# Interface edits in a minibinder against TsaB

The target is tRNA (adenosine(37)-N6)-threonylcarbamoyltransferase complex dimerization subunit type 1, TsaB, from a Chitinophagaceae bacterium.

Target sequence: MSLLLHIDTSLSVASVCLSNDKDSIALSVNEHQQGHAAWLHQAIDEMIKKSGHTIKNLEAISVSIGPGSYTGLRVGLSSAKGLCYSMSIPLIAITTTELMASAVTNEAEDLICPVIDARRMEVYSAVYDKILNEIKTPHSLIVEETSFAEFLDTHKILFCGDGCKKLQPIIRHENVTYSNTVANATHLAQLAFNRFEKKDFADLAYTEPLYIKEFYSSPQKN

Starting binder: MNEYKKIVAEKLKNAPSADEMAAVFKRIIKELKKEGVSEKDLDEVIEIFYKMLFRHLAKEEEDE

Computed backbone of the complex, before any changes:
């Protein structure tokens, strides 16, 4: 059995999971009272200690890489990279939209569309089929009545994620359903173990958060 | 032994980012392993890096 650590700081509620192979043995969830970095440090220390393992027993670390919170993604990925470097273990990178879609596959009749709240009237989204083939890669869009029309004419869509509240008052279609299921790091554990078995590892030096749109950059450097 | 811990802390304290801190640490841990540093001393060095990394990230998060 392989001990794996799974970090999701990309969503509004962060979580970390410890697993034997794909099977979760511990889960810690950050409720909104703590900053991600302080909570994550304490959560990892406590769950490793309670498991009877040491941090050196980890064989891989998985992390959600976005889209999502800029600060959360940075904390999660930098933490995962630092641990991987210190212990010479591989990193597994999973997009937040795939993580979200994986949590609702048993609810889907056809397409799954994870939706992450973004600024203004924007959302981040992707489109998957019910076996998690990526139909449309992660992207941003401004929510309009015609959003997703290219799919809704011939497909049913199950929407999920905190961006659904932006869609509900605007997108009305008989082929639309919404899930209240919230993804967490236990869903990362299942996806990550599949990659672990296949040795599908990220490049530690070049892995970066998935930034769909450039955030505003400074007009000058001081 | 705090000799290695002092050396690691000194080299990492001025890192301008978490990514640079991790890159510097990768070089340090590689050299310590090459020198045959004990597993116990490596564990202490890794712990110092881990604490410094999370402290840096927490400060960045507070400043946003």
């Amino acid at each position: 059995m392989s001990l794996l650590l799974h970090i999701d700081t990309s969503l509004s509620v962060a979580s970390v999971c410890l697993s034997n192979d794909k099977d979760s043995i511990a889960l810690s969830v950050n409720e909104h009272q703590q900053g991600h970095a302080a909570w994550l440090h304490q959560a990892i220390d406590e769950m490793i200690k309670k498991s009877g393992h040491t941090i050196k027993n980890l064989e891989a670390i998985s992390v959600s890489i976005g889209p999502g919170s800029y600060t959360g993604l940075r904390v999660g990925l930098s933490s995962a990279k630092g641990l991987c470097y210190s212990m010479s273990i591989p990193l597994i990178a999973i997009t937040t939209t795939e993580l979200m879609a994986s949590a609702v596959t048993n609810e889907a009749e056809d397409l799954i569309c994870p939706v992450i709240d973004a600024r203004r009237m924007e959302v981040y989204s992707a489109v998957y089929d019910k076996i998690l083939n990526e139909i449309k890669t992660p992207h941003s869009l401004i929510v309009e009545e015609t959003s997703f029309a290219e799919f809704l004419d011939t497909h049913k869509i199950l929407f999920c994620g905190d961006g659904c509240k932006k869609l509900q008052p605007i997108i009305r279609h008989e082929n639309v359903t919404y899930s209240n299921t919230v993804a967490n790091a236990t869903h990362l554990a299942q996806l990550a173990f599949n990659r672990f078995e296949k040795k599908d590892f990220a490049d530690l030096a070049y892995t970066e958060p998935l930034y769909i749109k450039e955030f505003y950059s400074s007009p000058q450097k001081n | 032994m705090n000799e290695y811990k002092k050396i690691v802390a000194e080299k990492l304290k001025n890192a301008p980012s978490a990514d640079e801190m991790a890159a510097v640490f990768k070089r340090i841990i590689k050299e310590l392993k090459k020198e045959g540093v004990s597993e116990k001393d490596l564990d202490e060095v890794i712990e110092i890096f881990y604490k410094m990394l999370f402290r840096h990230l927490a400060k960045e998060e507070e400043d946003e």

All structures and binding outcomes here are computed predictions, not measurements.

## Trial 1: F25T+L57Q

In the starting binder, the first reference, Phe25 in helix 2 rests against target Ser86, and Leu57 in helix 3 against target Ser78. With both made polar, predicted affinity is lower. No reliable complex emerges, possibly because both helices lose nonpolar surface.

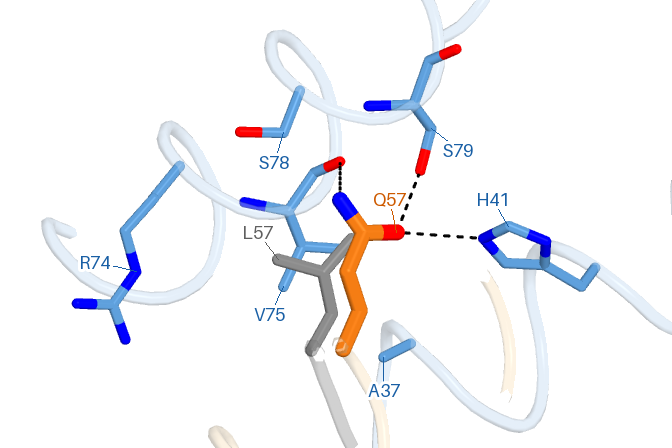
L57Q near target Ser78 and Ser79, with the old side chain gray, the new one orange and target residues blue. Each close-up shows one of several predicted models, with close polar atoms joined by dashes; the text follows the consensus of the predictions, so the two can differ.

## Trial 2: F25M+E60G+E64Q

Binder Phe25 touches target Ser86, Glu60 forms a salt bridge with target Arg74, and Glu64 hydrogen-bonds to target Thr71. The variant underperforms in silico, and its placement is uncertain. Glycine cannot keep the salt bridge and may loosen helix 3, although the other edits could also contribute.

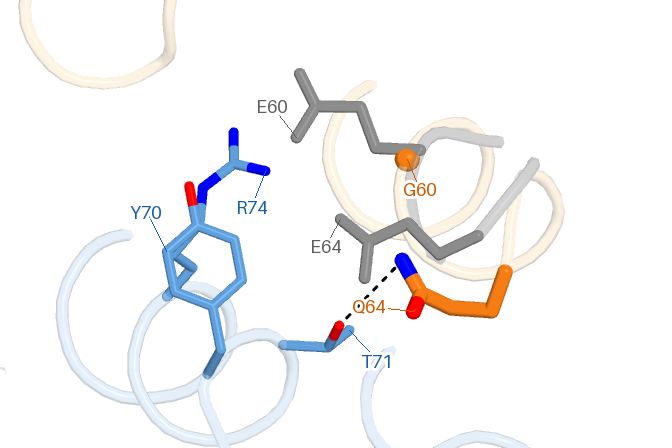
E64Q and E60G beside target Tyr70, Thr71 and Arg74.

## Trial 3: A18Y+K26W

Large aromatics replace binder Ala18, which grazes target Ser78, and Lys26, which lies against target Tyr85. This design is expected to be a weaker binder. Its position is unresolved, so crowding by the new rings is only a possible explanation.

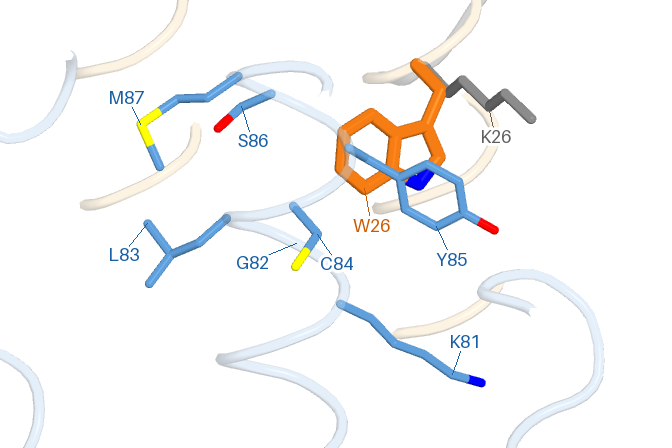
K26W, overlaid on the reference pose, near target Tyr85 and Ser86.

## Trial 4: L57A+A58V+E64D

Binder Leu57 contacts target Ser78, Ala58 skims target Ala37, and Glu64 hydrogen-bonds to target Thr71. Predicted affinity is lower, and the starting design remains the reference. The model gives no dependable contacts, but the shorter side chains at 57 and 64 may fall short of their partners.

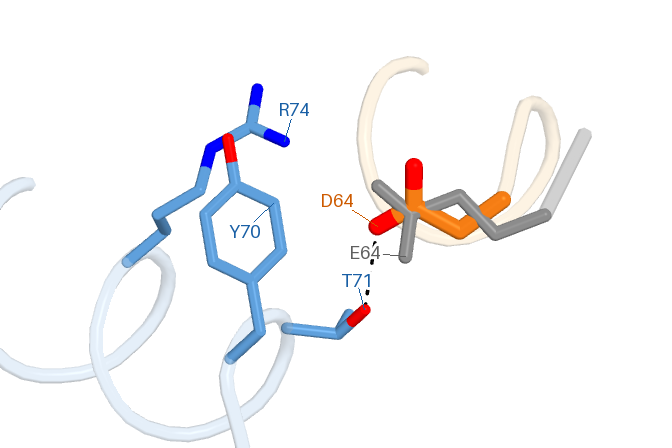
E64D beside target Thr71 and Arg74.

## Trial 5: A23I+K26R

Both edits lie in helix 2, where Ala23 has no consistent target contact and Lys26 leans on target Tyr85. The variant outperforms in silico by a wide margin and becomes the reference. Arg26 still meets Tyr85, while Ile23 has no stable partner, so the contacts do not explain the gain. Arginine's flat guanidinium group may suit the aromatic ring, but neither edit is tested alone.

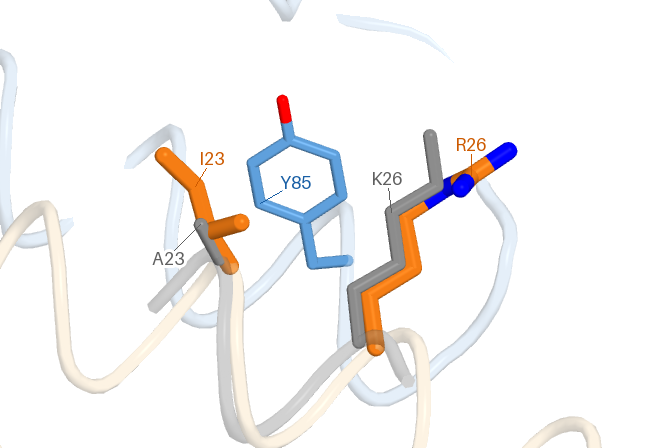
K26R and A23I with target Tyr85.

## Trial 6: K33E+D43S+L57V

Binder Lys33 brushes target Ser88, Asp43 forms a salt bridge with target Lys56, and Leu57 covers target Ser78 and Ser79. Predicted affinity is much lower, with no trustworthy binding geometry. Losing a charge pair and shortening residue 57 plausibly weakens helix 3's hold at both ends.

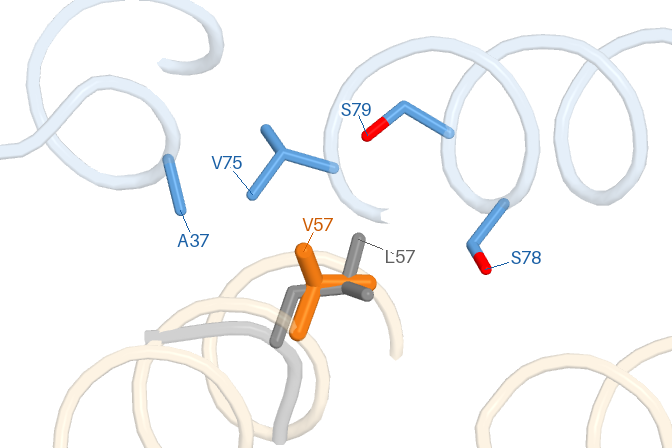
L57V among target Ala37, Val75, Ser78 and Ser79.

## Trial 7: F54Q+E60L

Binder Phe54 sits against target Leu40, His41 and Ser79, while Glu60 pairs with target Arg74. A much weaker binder is expected, and the complex is poorly defined. The chemistry appears mismatched twice, with a polar amide replacing a well-surrounded ring and a hydrocarbon facing a positive charge.

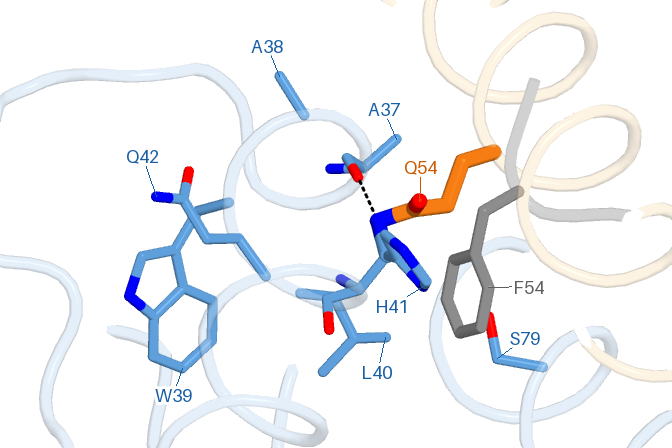
F54Q near target Leu40, His41 and Ser79.

## Trial 8: R26L+E64Y

Binder Arg26 contacts target Tyr85, and Glu64 makes a hydrogen bond to target Thr71 and a salt bridge to target Arg74. The pair of edits underperforms badly in silico. No convincing arrangement is found; leucine may lack arginine's reach, and tyrosine may fit poorly at the terminus.

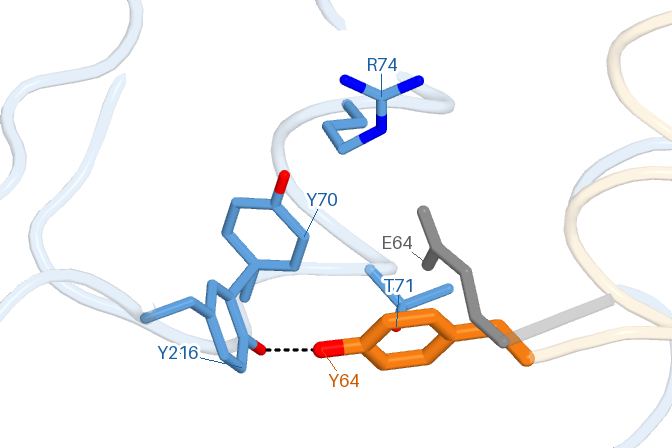
E64Y near target Tyr70, Thr71, Arg74 and Tyr216.

## Trial 9: F49V+F54V

Valines replace two rings on helix 3: Phe49, against target Gly82 and Ser86, and Phe54, against target Leu40, His41 and Ser79. Predicted affinity is far lower, and the binder cannot be placed reliably. Valine probably fills too little space, and its branched shape is less favorable in a helix.

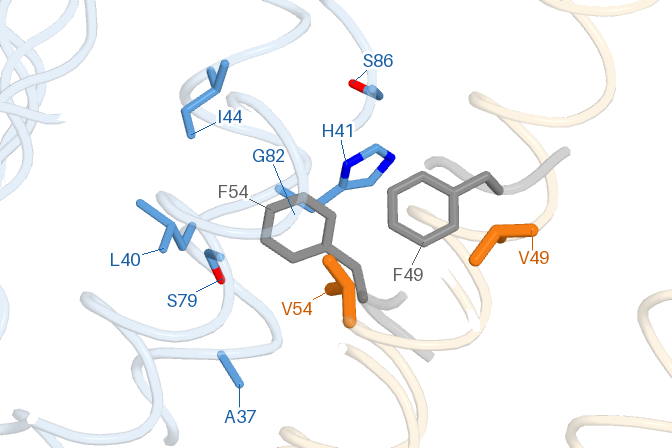
F54V and F49V facing target Leu40, His41, Gly82 and Ser86.

## Trial 10: I29L+Y50M

Binder Ile29 has no persistent target contact, whereas Tyr50 meets target His41, Ile55 and Leu83. The result is expected to be a much stronger binder and becomes the reference.

Met50 keeps the same partners, and Leu29 lightly touches target Ser86 and Met87. Elsewhere, binder Ala22, Ile23 and Asp43 gain contacts with target Gly82, Tyr85 and Thr54, respectively. Binder Asp19 loses its hydrogen bond to target Ser78, and Phe25 and Asp43 lose their packing against target Ser86 and Lys56. Flexible methionine may fit this largely nonpolar patch better than tyrosine and let the helices resettle, though Leu29 could share the credit.

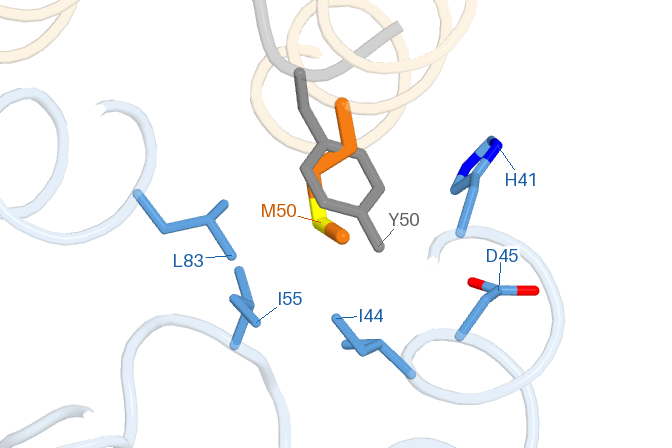
Y50M among target His41, Ile55 and Leu83.

## Trial 11: L32F+I46V

Binder Leu32 makes no regular contact with the target, and Ile46 nestles against target Ile55, Lys56 and Met87. Predicted affinity is essentially unchanged, so the reference stays. Val46 retains those neighbors and Phe32 gains none, suggesting that a slightly smaller aliphatic residue suffices at 46.

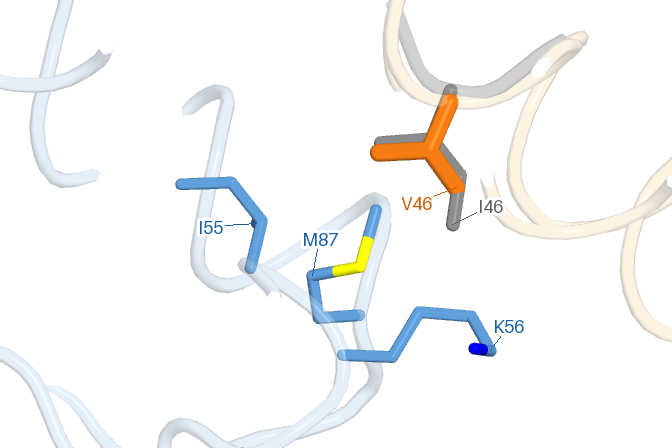
I46V beside target Ile55, Lys56 and Met87.

## Trial 12: K30L+E39Y+L57N

Binder Lys30 lacks a consistent partner, Glu39 forms a salt bridge with target Lys56, and Leu57 lies over target Ser78 and Ser79. In silico, the variant greatly underperforms, leaving no well-defined interface. The lost charge pair may matter, as may another replacement of Leu57 by a less hydrophobic residue.

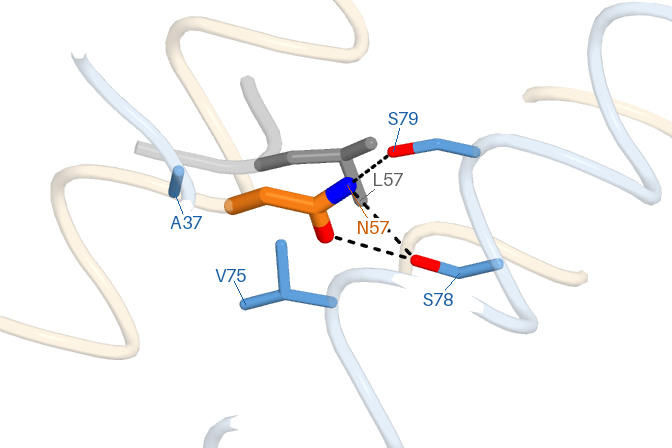
L57N near target Val75, Ser78 and Ser79.

## Trial 13: E39D+F54W

Binder Glu39 pairs with target Lys56, and Phe54 contacts target Ala37, Leu40, His41 and Ser79. The edited design is expected to be a weaker binder.

Asp39 loses the salt bridge, presumably for lack of reach. Trp54 keeps target His41, reaches Ile44 and hydrogen-bonds to Ser79, but leaves Ala37 and Leu40. Contacts also shift elsewhere: binder Asp19 regains target Ser78, for example, while Ala22 loses target Gly82. The larger ring may displace the binder, and the added hydrogen bonds apparently do not offset the losses.

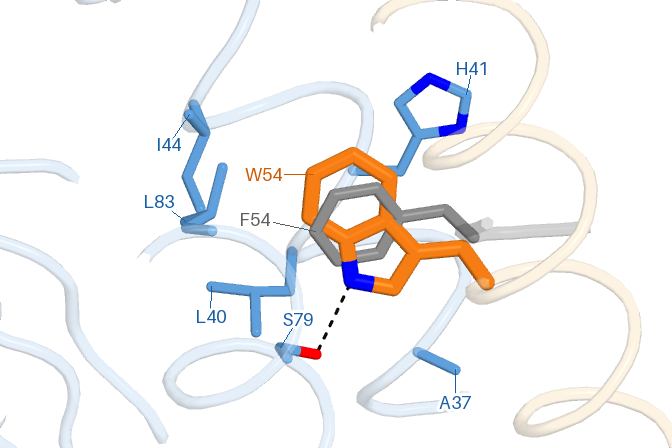
F54W among target Leu40, His41, Ile44 and Ser79.

## Trial 14: L53F+E64L

Binder Leu53 touches target Gly82, and Glu64 makes polar bonds with target Thr71 and Arg74. The variant performs about level with the reference in silico and is not retained. Phe53 spans target Ser79 and Gly82, and Leu64 lies against target Thr71 and Arg74. Binder Phe54 gains target Leu83, while Ala22 loses target Tyr85. The added packing may roughly balance the lost interactions.

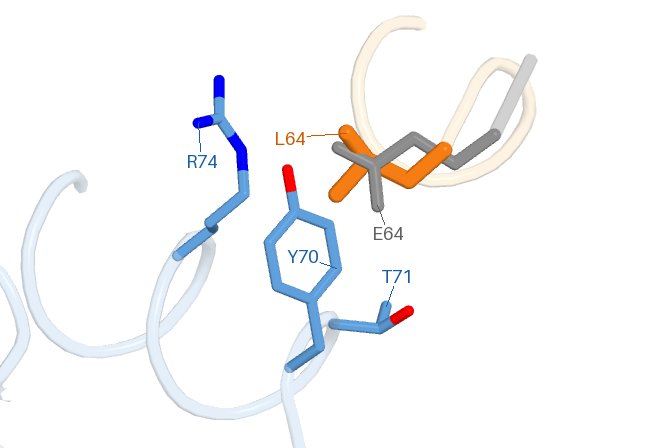
E64L beside target Tyr70, Thr71 and Arg74.

## Trial 15: I46V+L53F+E64L

This trial combines earlier edits at binder Ile46, beside target Ile55, Lys56 and Met87; Leu53, on target Gly82; and Glu64, bonded to target Thr71 and Arg74. Predicted affinity is higher, and all three edits enter the reference.

Val46 keeps its partners, and the other contacts change as in trial 14. Only I46V separates the two variants, so valine appears to help in this setting, despite the neutral result alongside L32F. It may give helix 3 room to seat Phe53, but the contacts do not show why.

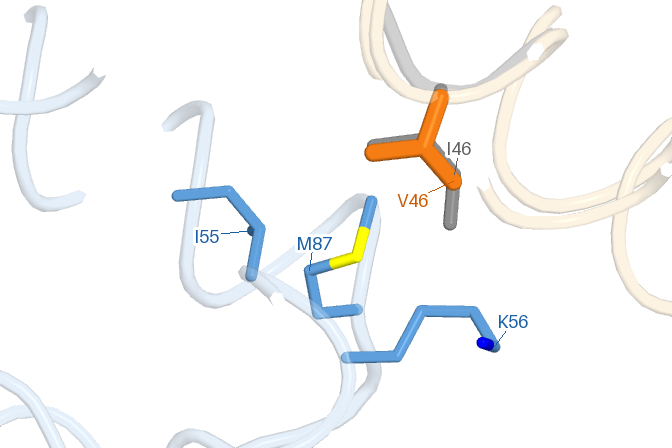
I46V with target Ile55, Lys56 and Met87.

## Trial 16: F25L+R27D

Binder Phe25 now contacts target Met87, and Arg27 has no lasting target partner. Predicted affinity is about the same, and the reference stands. Leu25 meets target Ser86, while Asp27 stays unengaged. Binder Asp19 and Ala22 gain target Tyr85 and Ser86, but Arg26 loses its packing against Tyr85, and binder Leu29 and Phe49 lose target Met87. These exchanges seem to cancel.

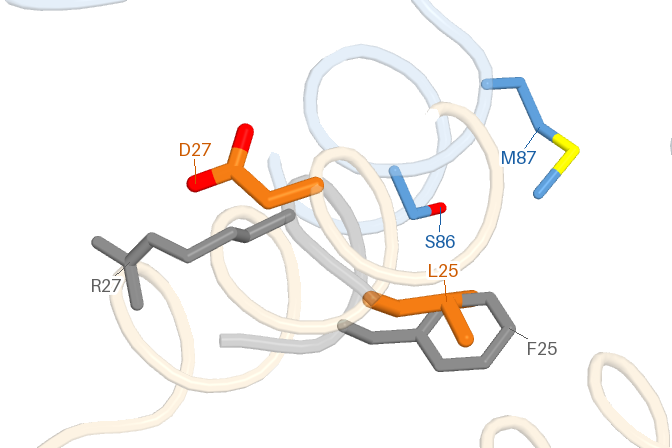
F25L and R27D with target Ser86 and Met87.

## The final design and what the predictions favor

The best design, from trial 15, carries A23I+K26R+I29L+I46V+Y50M+L53F+E64L. Its interface is confidently modelled, and its predicted affinity is far higher than the starting binder's.

Final binder: MNEYKKIVAEKLKNAPSADEMAIVFRRILKELKKEGVSEKDLDEVVEIFMKMFFRHLAKEEEDL

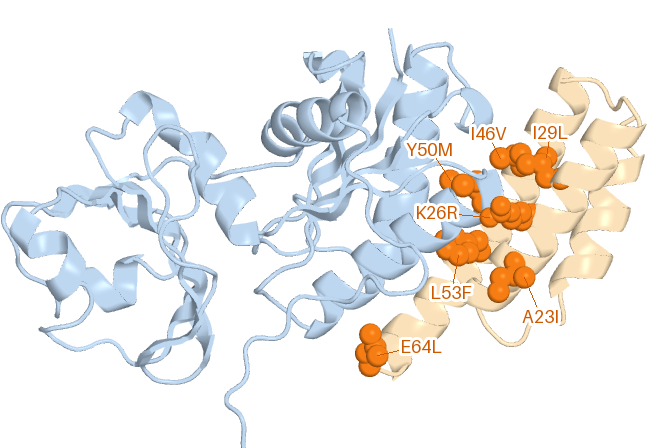
The final complex, with the target pale blue, the binder pale orange and side chains that differ from the start as orange spheres.

The predictions favor a hydrophobic face along binder helix 3. It has a small aliphatic residue at 46 against target Ile55 and Met87, a flexible methionine at 50 against target His41 and Leu83, and leucine at 57 over target Val75, Ser78 and Ser79. Phenylalanines fill out this face: 49 at target Ser86 and Met87, 53 at target Ser79 and Gly82, and 54 around target Leu40 and His41.

Polar contacts frame that face. Binder Glu39 and Asp43 pair with target Lys56, and Glu47 with target Lys49. Binder Glu61, never edited, hydrogen-bonds to target His36 and Ala37. On helix 2, Ile23 and Arg26 lie against target Tyr85, and the arginine also hydrogen-bonds to that residue's backbone and to target Ser88. Position 64 needs no charge, since leucine serves there.

The predictions disfavor designs with smaller or polar residues at 57, departures from phenylalanine at 54, leucine or tryptophan at 26, or broken salt bridges at 39, 43 or 60. Each caution rests on combined edits, and those at 54 and 57 have the most repeated support.